# Shaping a nanobody interface against an EVE domain-containing protein

A surface made of strands and exposed loops poses a difficult chemical problem. Its backbone groups and charged side chains are well satisfied by water, so a binder must replace the hydrogen bonds it displaces while also covering the scattered nonpolar patches between them. The site considered here, on an EVE domain-containing protein, is such a mixed surface, and the binder is a nanobody. All statements about structure and binding below rest on computation, with no experimental measurement behind them.

Target sequence: MPNYWLLKTEPTVYSFADLVREGRTVWDGVSNNVALKHMREMRSGDEALIYHTGDERQAVGLAQVVSDPYPDPKQSDPRLIVVDVVPLRALPHPVSLNDIKADPFFADFALVRQGRLSVVPVSAAQWERLLAMAEGRG

Starting nanobody sequence: QVQLVESGGGLVQPGGSLRLSCAASGFSLSDHNMIWVRQAPGKGPEWIAYIKPSGKIARDDSTKGRFTISRDNAKNTLYLQMTSLKPEDTALYYCARAGKAGDYEGYRGPGTQVTVSS

In silico complex, binder last:
């Protein structure tokens, strides 16, 4: 079974639309130690929600991790880990942070409890419910 | 080793100008989204301007167009041109790398202090 993740980005810097246009990118800029621990746990085939921060604060698209974690070749510090991602599809309905916070199911979800964490582990149950919300069923 | 070092801050009178510099080493500025951020005492960090690898910029409206980000790729140096400075601009100014993860606190410099006072 793949693991599931949520990856935060500021959309005025890098958006899901930018990812779709590029077709593949190196997911970089992770420096928080907890987030780097999560990056090291990623494997090729894992799936991720792309989450837009700032004024949007919503999950907007699906991506797939297509590499194992590796040191950023543009960095001299080997602790700075990256993965490659490709876009899968836009969500039919973006899933807002407000809607997630209003649902008691997500009370212990790291997106809710750790607002500064940019790489968020998502359980299989959380993933299923987020995707149902994106389809307008949650 | 990735390093960012800011300079050019100091004490300036209201209405004055300063040019802040951010010297980068261990990576190429042109490969990353770069951002200027300020933090006033007792306040959280406030982004000011960023520049993409393409050279496209964006600025926060709070500075009313008084601050302009630029870079010199040959010198691997980022700049913030500040004009018409006001006491409310008093803060620690630092540059940072704004990667896709949006981790502003990751790779940043120690900052340069700007104090605007009569």

Residues are numbered sequentially along each chain, not by an antibody convention. In the starting model, K100 of the nanobody's third complementarity-determining region (CDR3) lies against target Y14, T25 and W27 and forms a salt bridge with target D28. Binder A101 covers target G29 and V30, D103 and G106 hydrogen bond to target S31, and Y107 rests on target L80. Binder N33 in CDR1, with Y50 and K52 in CDR2, meets the target loop at T12 and V13. Each step mutates the parent sequence, meaning the best design so far, and is compared with it.

## The contacts around target S31 and V13

Step 1 introduces R97S/D103R into CDR3. In the parent, R97 only grazes target Q75, whereas D103 hydrogen bonds to the backbone of target S31 and N32. The variant is predicted to bind worse and is set aside. It yields no reliable pose. Arginine is plausibly a poor substitute for a carboxylate that accepts backbone hydrogen bonds, but the loss of R97 may also contribute.

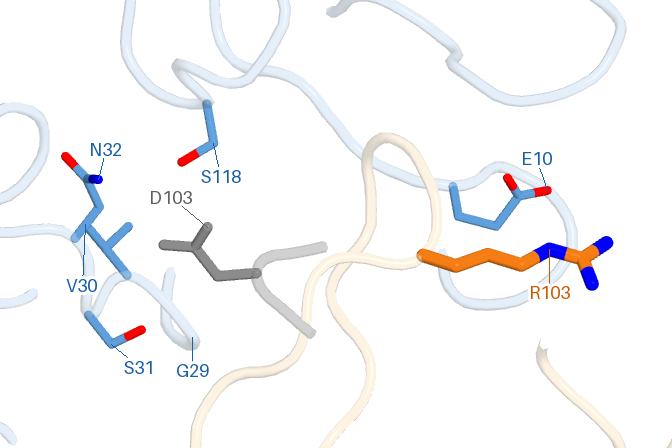
D103R laid onto the parent's pose near target S31, N32 and S118, with the old side chain gray, the new one orange and target residues blue. Each close-up shows one of several predicted models, with close polar atoms joined by dashes; a bond that most other predictions lack is treated as absent in the text.

Step 2 combines H32Y in CDR1 with G106L in CDR3. H32 sits at the edge of contact with target K74, and the G106 backbone hydrogen bonds to target S31. Predicted binding is about the same, so the parent stays. Y32 lies against target K74 and hydrogen bonds to it, L106 covers target S31 and L80, and binder K52 gains a salt bridge to target D18. The contacts do not explain why these additions bring no benefit.

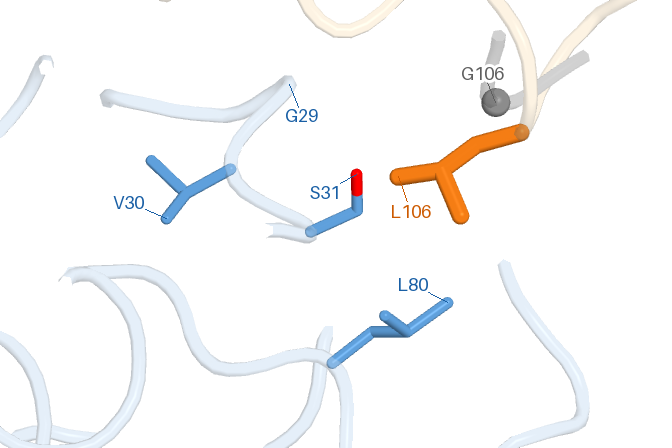
G106L beside target S31 and L80, with the parent laid onto the variant's pose.

In step 3, N33D/G102P replaces an asparagine that rests on target V13 and a glycine with no steady target contact. This design is predicted to bind better and becomes the parent sequence. D33 keeps only a marginal contact with target V13, while P102 fits against target K8 and S118. Proline may help through that packing or by restricting the loop, although its effect cannot be separated from that of the new charge at position 33.

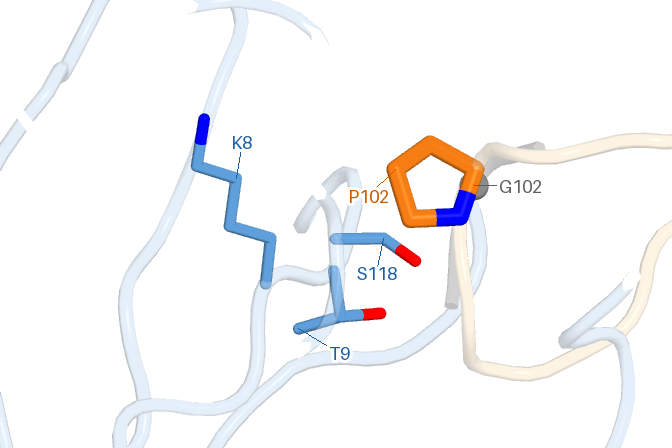
G102P with target K8, T9 and S118.

Step 4 makes the single mutation G106V, at a glycine that has no persistent target contact in the current parent. The variant is predicted to bind about equally well and is not retained. Like leucine before it, valine covers target S31 and L80, and binder Y107 gains a hydrogen bond to target S76. Position 106 appears to have room for an aliphatic side chain without needing one.

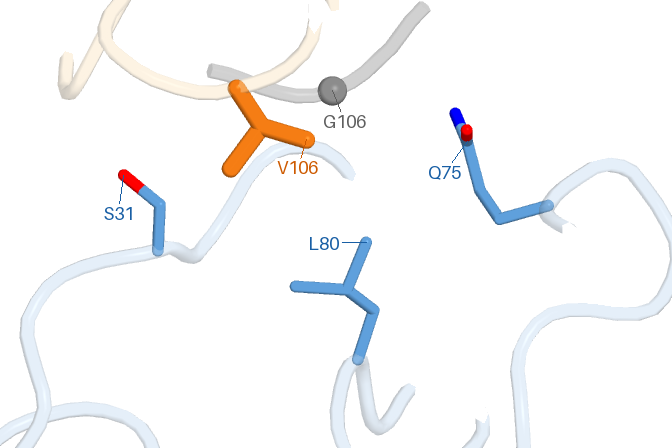
G106V with target S31, Q75 and L80.

Step 5 tests D103L. The aspartate now lies against target V30 and S31 and hydrogen bonds to target S118 as well as the backbone of target S31 and N32. Predicted binding is essentially unchanged, and the parent is kept. The pose shifts, leaving L103 in faint contact with target V13, while binder Y104 meets target R116 and binder E105 hydrogen bonds to target S31. These neighbours may compensate for the lost aspartate.

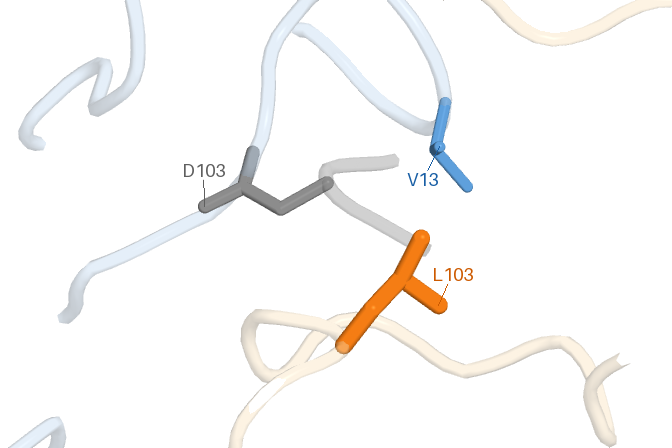
D103L near target V13, with the parent laid onto the variant's pose.

## The CDR3 segment along target T25 to S31

Step 6 applies K100F/Y104H. Besides its packing on target Y14, T25 and W27 and its salt bridge to target D28, K100 hydrogen bonds to target T25 and V26 through its side chain and to target T9 and D28 through its backbone. Y104 merely brushes target E10. The pair is predicted to bind far worse, and no dependable pose emerges. Phenylalanine cannot reproduce the polar bonds of an ammonium group, which is a likely cause, though the mutation is not tested alone.

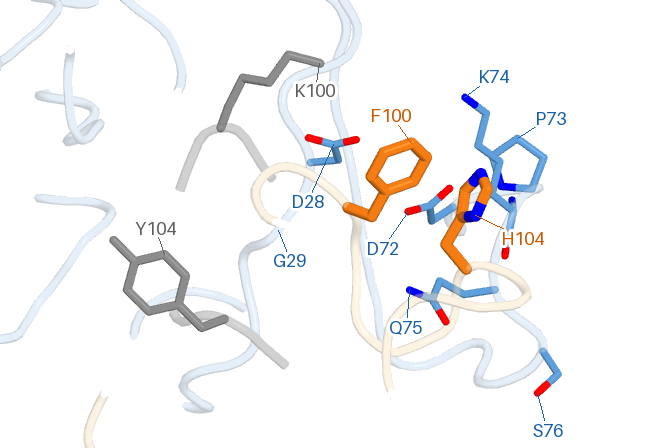
K100F/Y104H laid onto the parent's pose, near target D28, G29, K74 and Q75.

Step 7, P102G/E105D, removes the proline lying against target K8 and S118 and shortens a glutamate that just reaches target S31. The result is predicted to bind much worse. Without a trustworthy pose, the cause remains open. A more flexible loop combined with a shorter acidic side chain may fail to settle in this sequence, but neither mutation can be blamed individually.

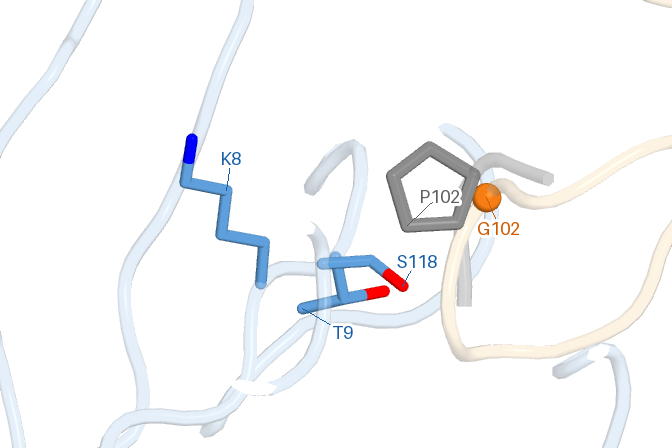
P102G with target K8, T9 and S118.

Step 8 introduces A101I/D103F. A101 pairs its backbone with that of target D28 and sits against target G29 and V30, while D103 bonds to target S31, N32 and S118. Predicted binding is far worse, and the complex cannot be modelled with confidence. Both side chains grow, and a branched residue at 101 could crowd the close backbone pairing, although the phenylalanine may share responsibility.

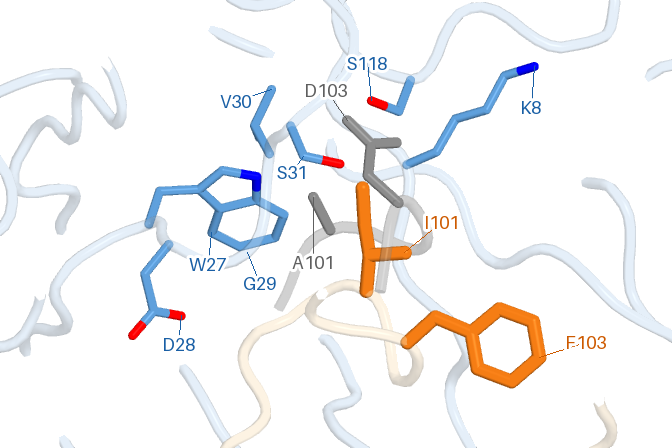
A101I/D103F with target W27 to S31, K8 and S118.

## The flank at target K74, Q75 and L80

Step 9 makes H32Q in CDR1, where the histidine has no stable contact in the current parent. The variant is predicted to bind better, so H32Q joins N33D/G102P in the parent sequence. Q32 makes only a glancing contact with target K74, and the binder's framework residue W47 now rests against target E10. These modest changes do not clearly explain the gain, which may reflect a small adjustment in how the nanobody sits.

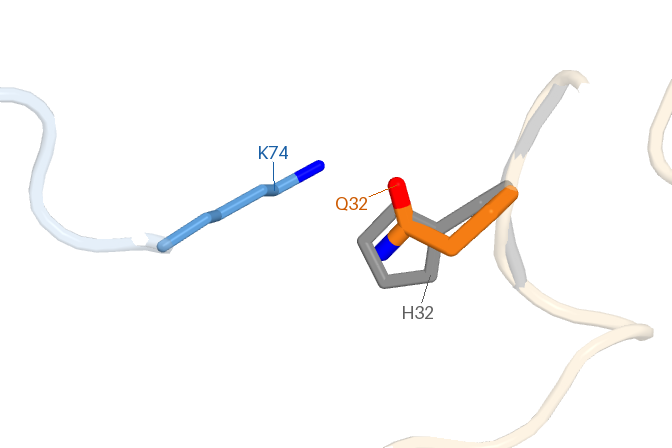
H32Q near target K74, with the preceding parent laid onto the variant's pose.

In step 10, D103N/Y107I neutralizes the aspartate bonded to target S31, N32 and S118 and replaces the ring lying on target Q75 and L80. The design is predicted to bind worse. N103 holds no steady contact, I107 scarcely reaches target Q75, and binder G106 loses a backbone hydrogen bond to target S31 that this parent has. A new hydrogen bond from binder W47 to target E10 apparently cannot offset the loosening of CDR3.

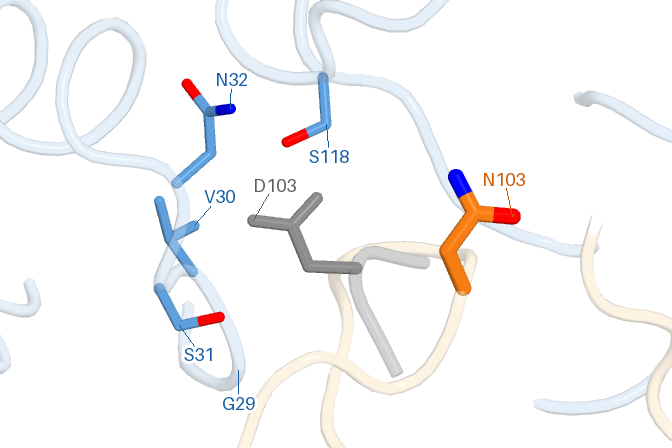
D103N with target G29 to N32 and S118.

## CDR3 between target Y14 and S118

Step 11 pairs K100Y with Y107M, changing the lysine that bridges to target D28 and the tyrosine that covers target Q75 and L80. This variant is predicted to bind far worse. Y100 keeps the backbone bonds and the packing on target Y14, T25 and W27, and adds a hydrogen bond to target E22. However, the salt bridge and the side-chain bonds to target T25 and V26 disappear, and M107 only skims its former partners. Together with step 6, this suggests that filling the space at 100 cannot replace lysine's charge, though both steps carry a second mutation.

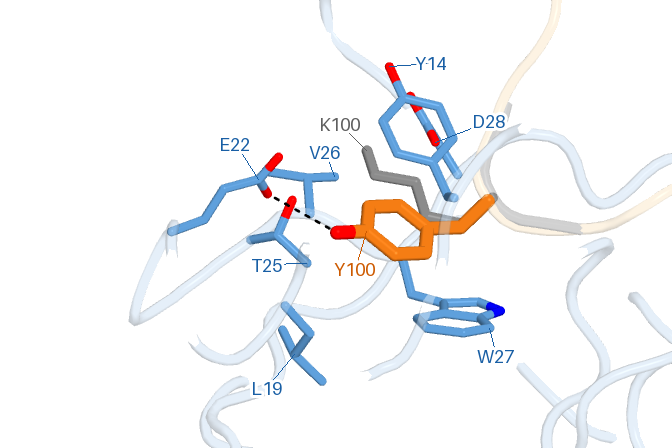
K100Y among target Y14, E22, T25, V26, W27 and D28.

Step 12 tests D103Y/Y104K, where the aspartate engages target V30 to N32 and S118 and the tyrosine lightly touches target E10. Much worse binding is predicted. Y103 lies against target R116 and S118 and hydrogen bonds to the backbone of target G115, while K104 finds no lasting partner. Losing the bonds to target S31 and N32 and the ring at 104 together may cost more than the new contacts return.

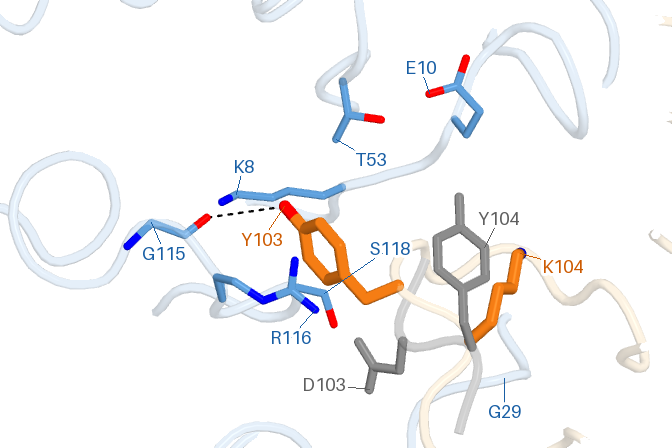
D103Y/Y104K with target E10, G115, R116 and S118.

Step 13 changes the same aspartate alone, as D103V, removing the carboxylate that bonds to target S31, N32 and S118. The variant is predicted to bind worse. V103 makes no steady contact, binder G106 loses its bond to target S31, and binder Y107 leaves target Q75 and L80. Although binder P102 gains contact with target T9 and Y104 with target R116, this loop seems unable to accommodate valine without releasing its other holds.

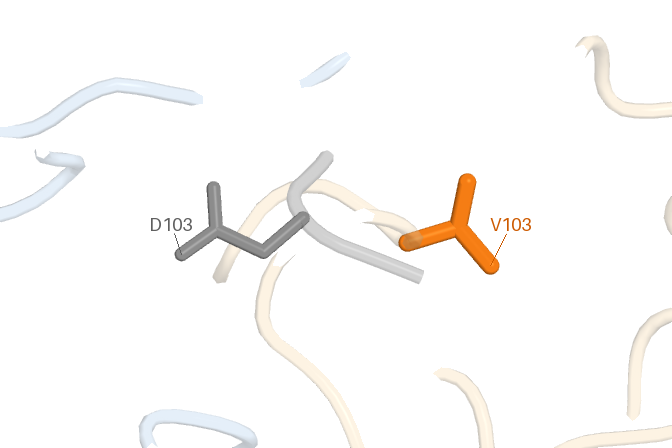
D103V with the parent laid onto the variant's pose, and no target residue close enough to be drawn.

Step 14 applies P102G/D103V, replacing both the proline against target K8 and S118 and the aspartate bonded to target S31, N32 and S118. The combination is predicted to bind better and becomes the parent sequence. G102 just touches target G29, and the V103 backbone hydrogen bonds to target S31. Binder Y104 now bonds to the backbone of target G29 and lies against target G29, Q75 and L80. Binder Q32 gains a hydrogen bond to target Q75, and K100 adds packing on target V26.

Only the glycine distinguishes this design from that of step 13, so glycine is favored over proline when valine follows it. Its backbone freedom probably lets the loop seat V103 and Y104. Since P102G also appears in the much poorer variant of step 7, its value may depend on its neighbours.

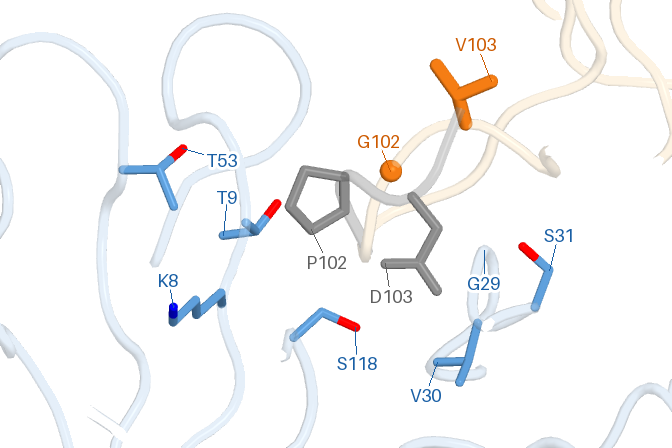
P102G/D103V with target K8, G29, V30, S31 and S118.

## The surface from target D28 to Q75

Step 15 introduces V103Q/Y104R. The valine backbone bonds to target S31, and the tyrosine spans target G29, Q75 and L80. The design is predicted to bind far worse and has no reliable pose. A flexible, charged arginine is probably ill suited to the patch the ring covers, although glutamine may also alter the loop.

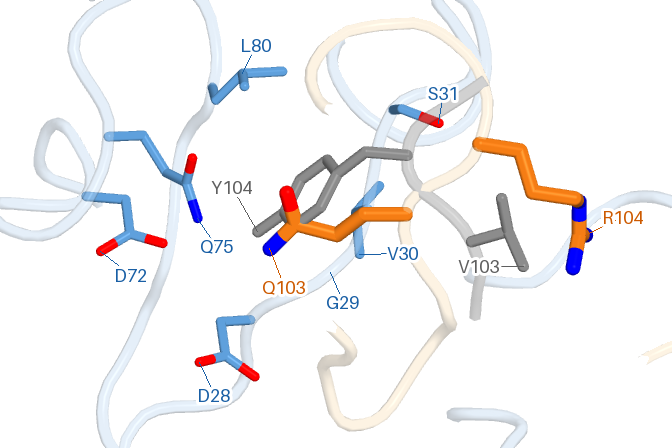
V103Q/Y104R with target G29, S31, Q75 and L80.

Step 16 makes D33N/G102F. In this parent, D33 forms a salt bridge with target K74 while lying near the like charge of target D28, and G102 grazes target G29. Predicted binding becomes far worse. N33 lacks the salt bridge and only brushes target D28, F102 gains no real packing, and binder K100 loses its packing on target V26. Both the missing charge pair and reduced backbone freedom at 102 are plausible causes.

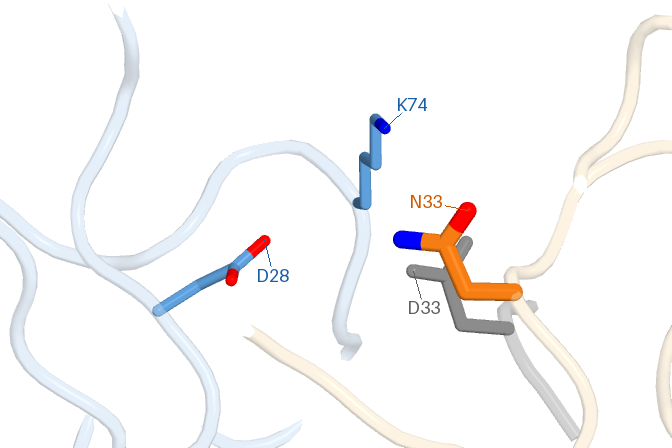
D33N with target D28 and K74.

Step 17 tests R97S alone, at an arginine that now hydrogen bonds to target Q75. The variant is predicted to bind worse. S97 has no steady contact, binder V103 loses its bond to target S31, and Y104 no longer rests on target Q75, although E105 gains packing on target S31. The arginine therefore seems to help position CDR3 in addition to making its own bond.

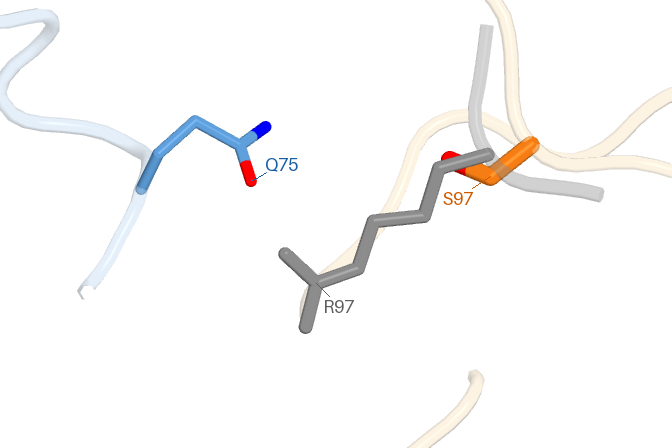
R97S with target Q75.

## What the site asks of a binder

The best design is that of step 14, which is predicted to bind far better than the start and has a confidently modelled interface. It carries H32Q/N33D/D103V, with position 102 returned to its original glycine.

Final nanobody sequence: QVQLVESGGGLVQPGGSLRLSCAASGFSLSDQDMIWVRQAPGKGPEWIAYIKPSGKIARDDSTKGRFTISRDNAKNTLYLQMTSLKPEDTALYYCARAGKAGVYEGYRGPGTQVTVSS

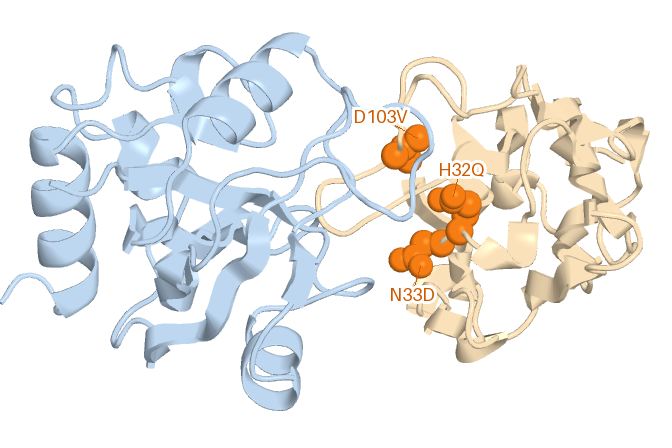
The final complex, with the target pale blue, the binder pale orange and the side chains of H32Q/N33D/D103V as orange spheres.

The predictions favor an interface centred on binder K100 and A101, whose backbones pair with target D28. Lysine supplies both an aliphatic stem for target Y14 and W27 and a charged tip for target T25, V26 and D28, while a small residue at 101 fits against target G29 and V30. Next along CDR3, the favored combination is glycine at 102, valine at 103 and tyrosine at 104, which offers backbone hydrogen bonding to target S31 and a ring to target G29, Q75 and L80.

Around this centre, the models favor polar partners for target K74 and Q75: glutamine at binder position 32, aspartate at 33 and arginine at 97. The binder's aromatic W47 and Y50 cover target V13, and Y107 covers target L80. Extra aliphatic bulk at 106 brings no predicted gain. The predictions argue against shortening R97 to serine and against placing proline before V103. On the less direct evidence of paired mutations, they also disfavor aromatic residues at 100, bulky ones at 101 or 102, and replacement of either Y104 or Y107.